# Minibinder replacements against a PilT domain protein

The target is a bacterial PilT domain protein.

Target sequence: MNLLLDTHVFLWAVENNPNLSPAARAAIQDGGNVVYVSAATAWEIAIKRAIGKLKTPEGDYLEELNLHRFTPLNITTEHALAVEALPPHHKDPFDRMLIAQAQEEHLTIITRDQRLSLYDTKIIET

Starting binder: DEEEEDLTVEEYKDMEDDTADVLAEQAIKNPKEREFWMILYRIFMGDFRSIIKEAEGGGDDDDFEEELEEFEEALQ

This is the structural model for those sequences.
């Protein structure tokens, strides 16, 4: 499978947080799967730190990707334009970008947010 | 509170302001990629304004397109 982590799932994975379900953890650790982390997640983390909403110690984002064998996923013009076509089931701009990327790249999103299942994309709920 | 959908209106406004600053800086620093950064600006800022307008009772704010035009002119 080709997996896309939402921002909370990425953070739980790098922290070994028990909020990450055993099934989601097994999927992330399966060597037959490719695990992507979007530039949108890097951006969301940076902004939340800047406004004081994210309190975890700062780590080197790129080192964490490398340590966990996560593949960075760039945002393309095609991804950005696809966001405008999304139905308004979910309003968060970072999540909407992840949904658009998953549809364009045929990825399965790992998320706790059930509202993402309203879109035409595969999810693994955690 | 660890999730973005639980953010207050004021927190969304802070994220909107920071996002606007970051995207503006990227467009200025990368003139060959200005069109890409302007598309991202329109997408993210439009979505932030939609959230903020809904939370504030759907206030009428037609300034967004004018703000985009002013930003584009500043890059020239």
């Amino acid at each position: 499978m080709n997996l896309l982590l939402d921002t909370h799932v990425f953070l739980w994975a790098v922290e070994n947080n028990p909020n990450l379900s055993p099934a989601a953890r097994a999927a992330i650790q399966d060597g037959g799967n490719v695990v992507y982390v979007s530039a949108a997640t890097a951006w969301e983390i940076a902004i939340k730190r800047a406004i004081g909403k994210l309190k975890t110690p700062e780590g080197d984002y790129l080192e964490e990707l490398n340590l966990h064998r996560f593949t960075p996923l760039n945002i393309t013009t095609e991804h950005a334009l696809a966001v405008e076509a999304l139905p308004p089931h979910h309003k968060d701009p970072f999540d909407r970008m992840l949904i658009a990327q998953a549809q364009e790249e045929h990825l399965t999103i790992i998320t706790r947010d059930q509202r993402l299942s309203l879109y035409d994309t595969k999810i693994i709920e955690t | 509170d660890e999730e973005e959908e639980d953010l207050t209106v004021e927190e969304y406004k802070d994220m909107e302001d920071d996002t606007a600053d970051v995207l503006a800086e990227q467009a200025i620093k990368n003139p060959k990629e200005r069109e890409f950064w302007m598309i991202l600006y329109r997408i993210f800022m439009g979505d932030f304004r939609s959230i903020i307008k809904e939370a504030e009772g759907g206030g009428d704010d037609d300034d967004f397109e004018e703000e985009l035009e002013e930003f584009e002119e500043a890059l020239q």

All structures and binding effects here are computed predictions, not experimental measurements.

## E4→R, E5→Y and L23→E

In the starting binder, our first baseline, E4 and E5 have no steady target contact, while L23 rests against target W43. The mutant comes out far behind in the prediction and is dropped. It has no reliable pose. A charge beside the tryptophan ring may be costly, though the three replacements cannot be separated.

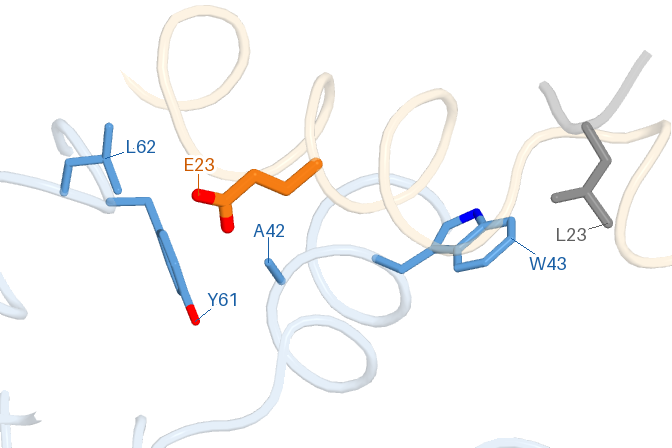
L23→E overlaid on the earlier pose near target W43 and Y61, with the old side chain gray, the new one orange and target residues blue. Dashes in these pictures mark polar contacts in a single prediction; the text counts only contacts that most of the models share.

## E2→K and L40→A

Binder E2 hydrogen-bonds through its backbone to target H8, and L40 grazes target W43, I75, A80 and M97. The predicted effect is negative, so the baseline stays. The binder's placement becomes uncertain, perhaps from the charge reversal or the lost hydrophobic bulk.

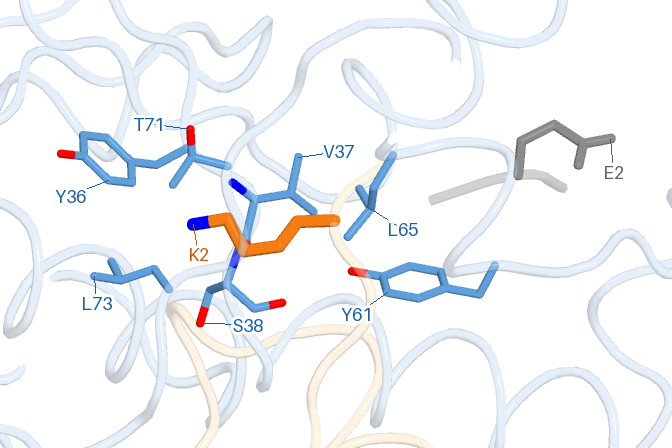
E2→K overlaid on the earlier pose near target Y36, V37 and Y61.

## M15→I and I39→A

Binder M15 lies against target I47, K48, I51 and F94, and I39 against target L81. This pair comes out behind in the prediction and is discarded. No dependable pose emerges. Branched isoleucine may lack methionine's reach, and alanine would cover less of L81.

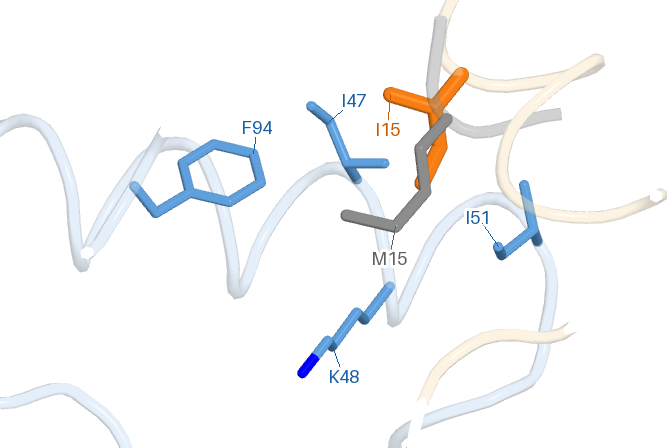
M15→I with target I47, K48, I51 and F94.

## T19→V

T19, in the binder's second helix, touches target W43. The predicted effect is positive, and V19 joins the baseline. Valine keeps that contact, while binder L7 gains one with target K48 and binder Y12 hydrogen-bonds to target D92. Exchanging a hydroxyl for a methyl at nearly constant size probably suits the aromatic surface.

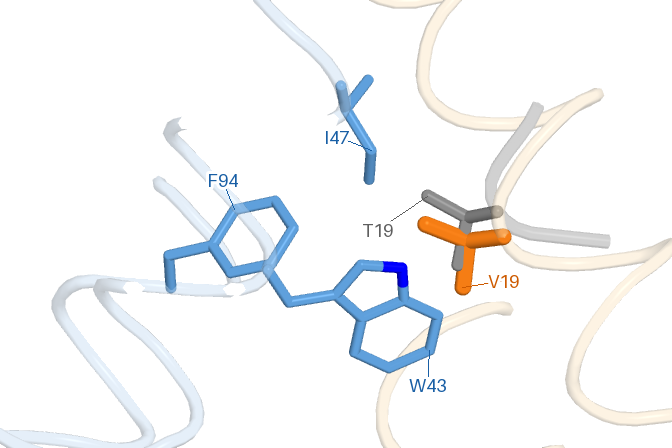
T19→V with target W43, I47 and F94.

## E2→A and V22→Q

Binder E2 has no persistent contact in this baseline, and V22 leans on target W43. The mutant comes out ahead in the prediction, so both replacements carry forward. A2 also finds no steady partner, Q22 hydrogen-bonds to W43, and binder E54 loses its packing against target K91. The new bond is a plausible source of the gain, but is not tested alone.

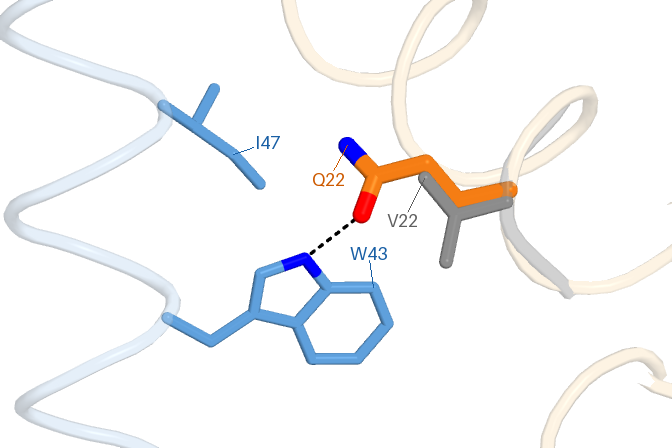
V22→Q with target W43 and I47.

## D6→G

D6, in the binder's first helix, only brushes target K53. The predicted effect is strongly negative, and aspartate stays. The model cannot place the mutant reliably. So light a contact hardly explains this; glycine may instead loosen the helix.

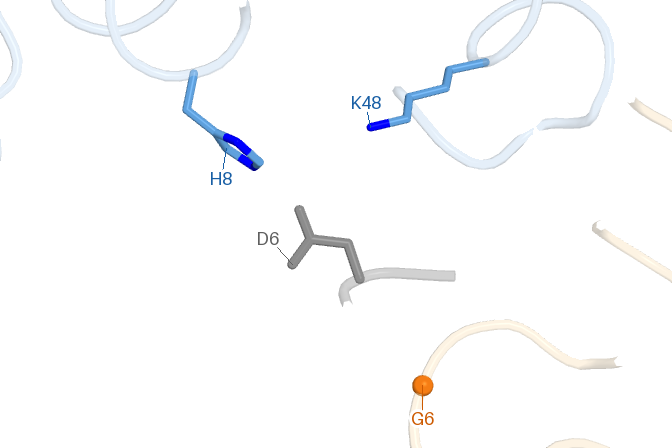
D6→G overlaid on the earlier pose near target H8 and K48.

## V19→A and F44→W

Binder V19 touches target W43, and F44 sits among target W43, P93, F94 and M97. Together the replacements fall far behind in the prediction and are rejected. A19 still meets W43, while W44 gains target A40 but loses P93. The larger ring may fit poorly, or alanine may leave a gap.

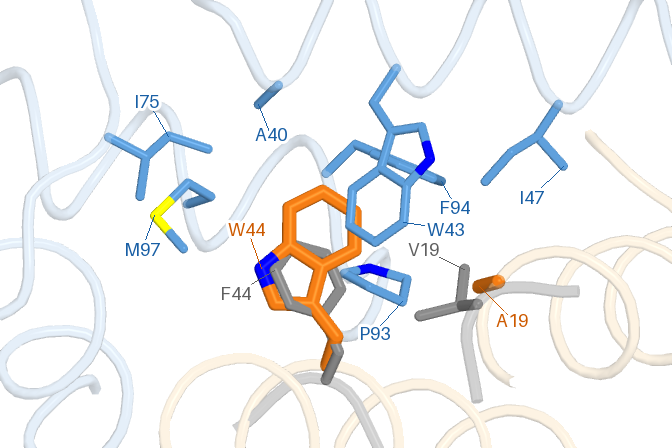
F44→W and V19→A with target A40, W43, P93, F94 and M97.

## E3→N and F44→M

Binder E3 has no stable partner here, and F44 contacts target W43, P93, F94 and M97. The prediction puts this mutant ahead, making it the baseline. N3 skims target H8 and K53, and M44 keeps W43, P93 and F94. Binder V19, L40 and E54 gain packing against target I47, W43 and K91, respectively. Flexible methionine may let its neighbors settle closer, though N3 could also contribute.

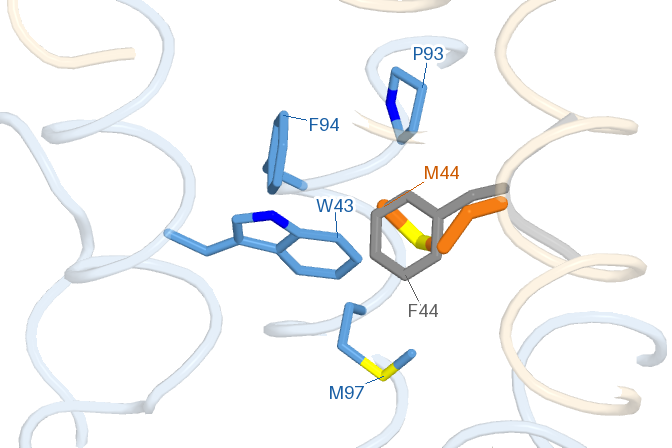
F44→M with target W43, P93, F94 and M97.

## A2→I, I43→R and I51→V

Binder A2 now makes a backbone hydrogen bond to target H8. Binder I43 contacts target A80, V83 and E84, and binder I51 meets target K91. The predicted effect is large and negative, so none is kept. No trustworthy pose remains. Arginine may be a poor match for nonpolar A80 and V83, but the other replacements could matter too.

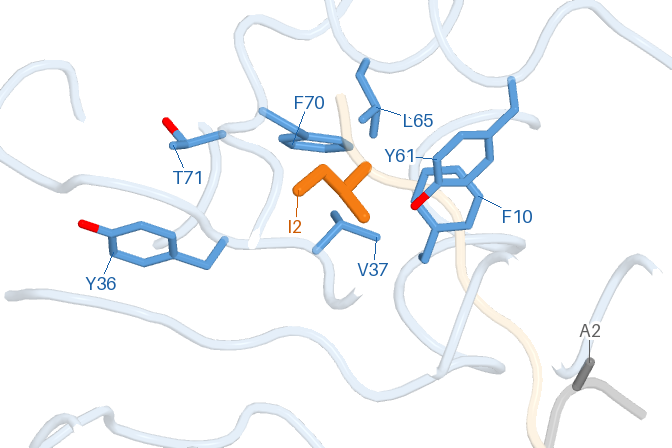
A2→I overlaid on the earlier pose near target F10, Y36 and F70.

## E11→D and R42→K

Binder E11 forms a salt bridge with target K53, and R42 forms one with target E84. The mutant comes out about level in the prediction, leaving the baseline as it is. D11 keeps its bridge, while K42 only grazes E84. Preserving both charges may be enough.

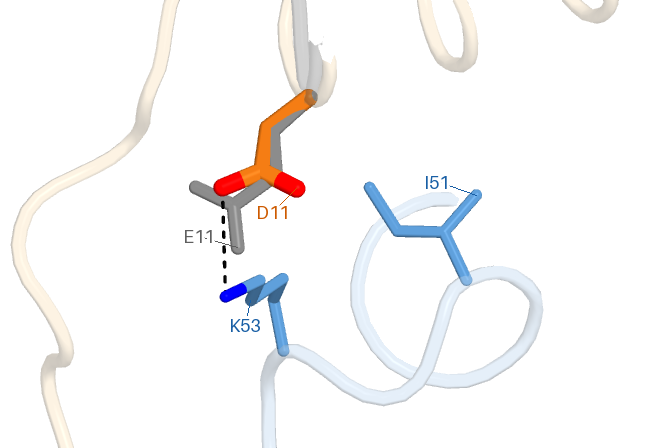
E11→D with target I51 and K53.

## D1→S, D18→L and L23→I

Binder D1 has no steady contact, D18 touches target I47, and L23 touches target W43. Here the predicted effect is positive, and all three enter the baseline. S1 reaches target D113, while L18 and I23 keep their predecessors' partners. Leucine should suit nonpolar I47 better than aspartate, and serine avoids like charges near D113, but the credit cannot be divided.

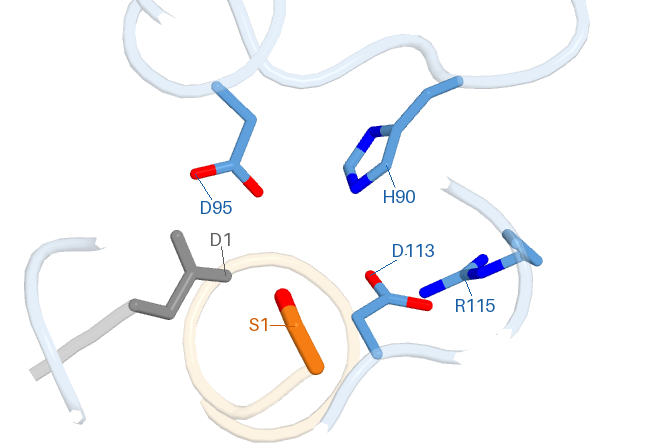
D1→S near target H90, D95, D113 and R115, with the old binder overlaid on the new pose.

## E5→D and R42→K

Binder E5 lacks a lasting contact, while R42 pairs with target E84. The predicted effect is neutral, and neither replacement is adopted. D5 stays unengaged and K42 makes the salt bridge this time, suggesting either basic residue can serve.

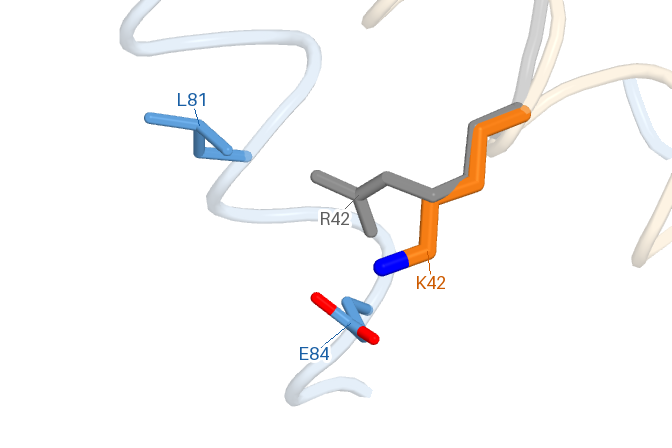
R42→K with target L81 and E84.

## D6→E and D47→Q

Binder D6 now hydrogen-bonds through its backbone to target K53. Binder D47 lies against target P93 and R96, forming a salt bridge with the latter. The prediction shows little change, so the baseline holds. E6 only brushes K53, Q47 keeps P93 and hydrogen-bonds to R96, and binder I51 gains P93. A neutral polar partner seems adequate for R96.

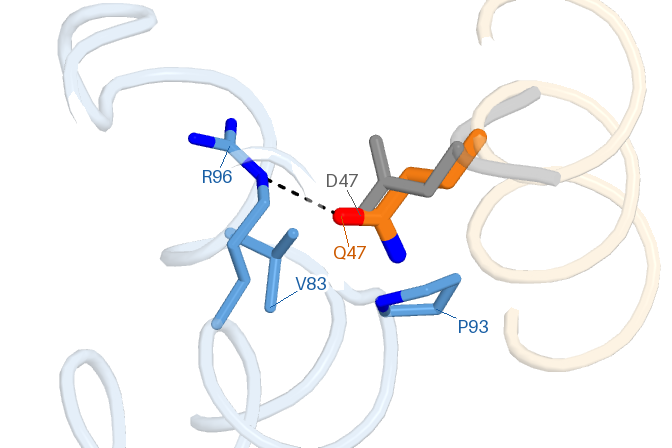
D47→Q with target V83, P93 and R96.

## E11→D

Binder E11 touches target I51 and makes its salt bridge to target K53. On its own, the replacement is neutral in the prediction and is not retained. The bridge survives, but the I51 contact goes, as do binder D6's bond to K53 and binder L7's contact with target K48. Those lost contacts appear dispensable.

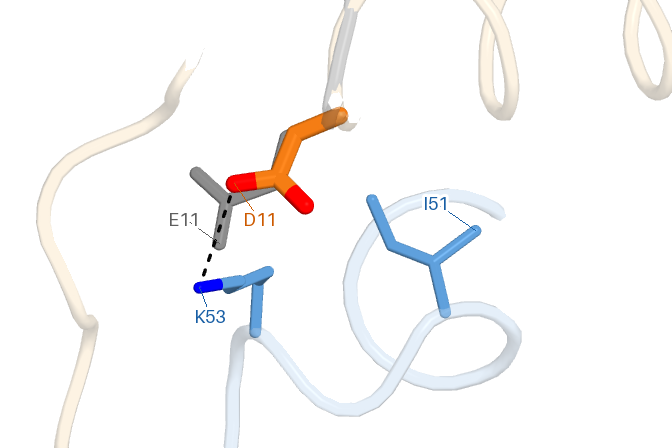
E11→D with target I51 and K53.

## E5→D

Binder E5 has no regular partner on the target. The mutant finishes even with the baseline in the prediction, and E5 stays. D5 has no partner either, which probably explains the indifference.

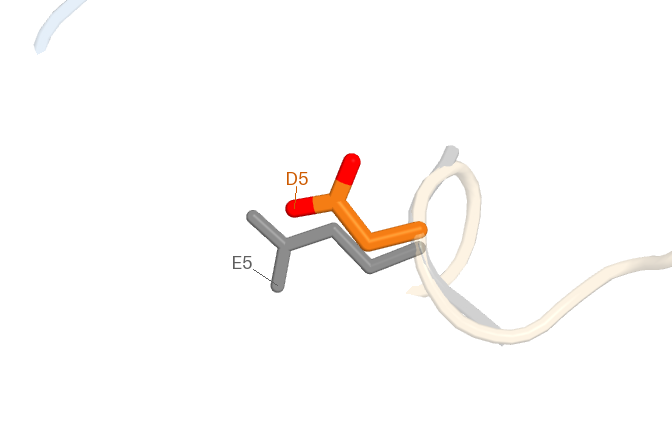
E5→D, with no target residue close enough to draw.

## E11→D and I43→V

Binder E11 contacts target I51 and K53, and binder I43 contacts target A80, V83 and E84. Again the predicted effect is about nil, and the baseline is unchanged. D11 keeps its salt bridge and V43 keeps the same partners, so a smaller hydrophobic residue seems sufficient. The binder's N-terminal region shifts: A2 and N3 pick up target L11, E15 and K55, while D6 and L7 lose their links to target K53 and K48, respectively.

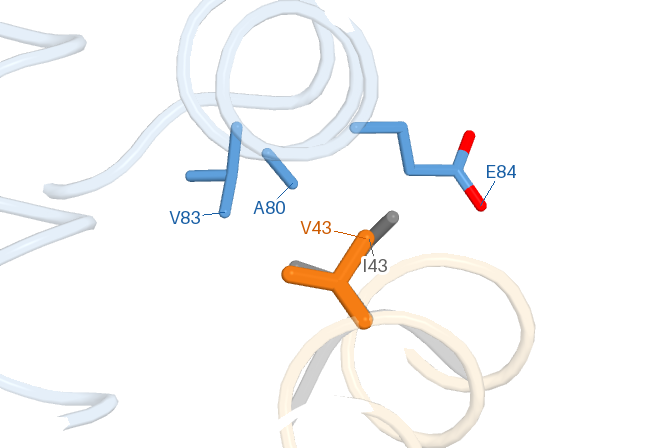
I43→V with target A80, V83 and E84.

## N3→H and M15→R

Binder N3 now hydrogen-bonds to target E44 and K48, and M15 nestles among target I47, K48, I51 and F94. The mutant lands far behind in the prediction and is set aside. Its pose is unresolved. Arginine would bring positive charge into a largely hydrophobic patch beside K48, and histidine may disrupt N3's bonds.

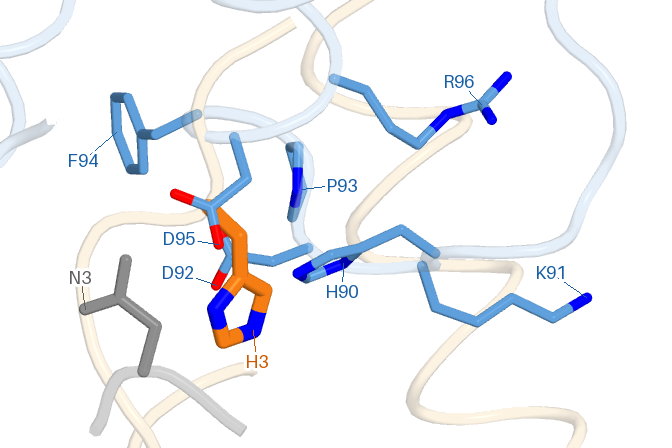
N3→H overlaid on the earlier pose near target H90, K91, D92 and F94.

## N3→F and F48→R

Binder N3 bonds to target E44 and K48, while F48 covers target P93 and F94. The predicted effect is sharply negative, and both are discarded. F3 trades those bonds for a backbone bond to target H8 and packing against target H8, L11 and L54. R48 keeps P93 but loses F94. Binder I39 gains target A80, but binder L7, E11 and Y12 lose target K48, I51 and D92. The new packing apparently cannot offset these losses.

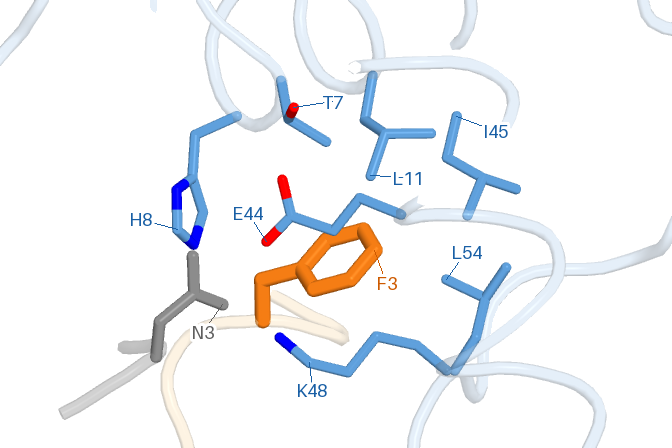
N3→F near target H8, L11, E44, K48 and L54, with the old binder overlaid on the new pose.

## I23→H and E54→D

Binder I23 rests on target W43, and E54 only skims target K91. This mutant comes out far behind in the prediction, so the baseline stands. H23 still touches W43 and D54 forms a salt bridge with K91, while binder D47 loses packing against target R96. The contacts do not clearly explain the drop, though both polar replacements tried at position 23 appear in much poorer mutants.

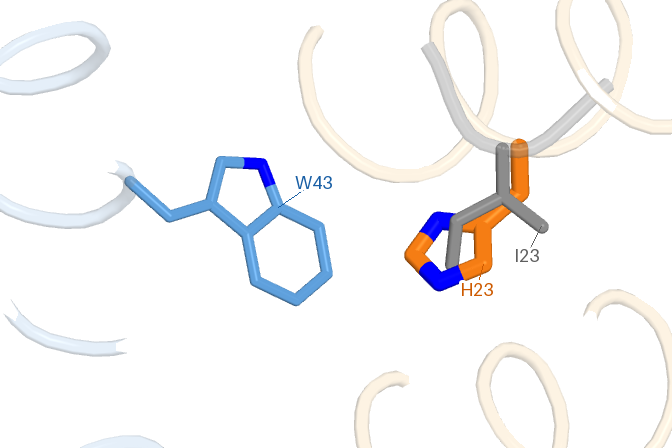
I23→H with target W43.

## What the predictions favor

The best design carries D1→S, E2→A, E3→N, D18→L, T19→V, V22→Q, L23→I and F44→M. It comes out far ahead of the start in the prediction, with a confidently modelled interface.

Final binder: SANEEDLTVEEYKDMEDLVADQIAEQAIKNPKEREFWMILYRIMMGDFRSIIKEAEGGGDDDDFEEELEEFEEALQ

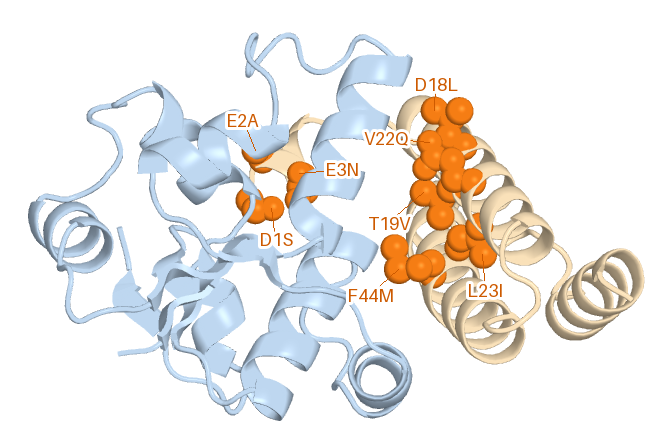
The final complex, with the target pale blue, the binder pale orange and side chains that differ from the start as orange spheres.

The predictions favor hydrophobic coverage of target W43, I47, I51, P93 and F94. On the binder, that means methionine at 15 and 44, aliphatic residues at 18, 19, 23 and 40, and phenylalanine at 48. Binder F36, I39 and isoleucine or valine at 43 extend the coverage across target I75 to E84. Only V19 is isolated as an improvement; the other gains come in combinations.

Around this core, the favored binder has Q22 bonding to target W43 and N3 to target E44 and K48. Either acid works at 11 opposite target K53, either arginine or lysine at 42 opposite target E84, and aspartate or glutamine at 47 opposite target R96.

The clearest thing to avoid is glycine at binder position 6. On evidence from combined replacements, the predictions also disfavor arginine at 15, 43 or 48, polar residues at 23, isoleucine at 15, tryptophan at 44, rings at 3, and alanine at 19, 39 or 40.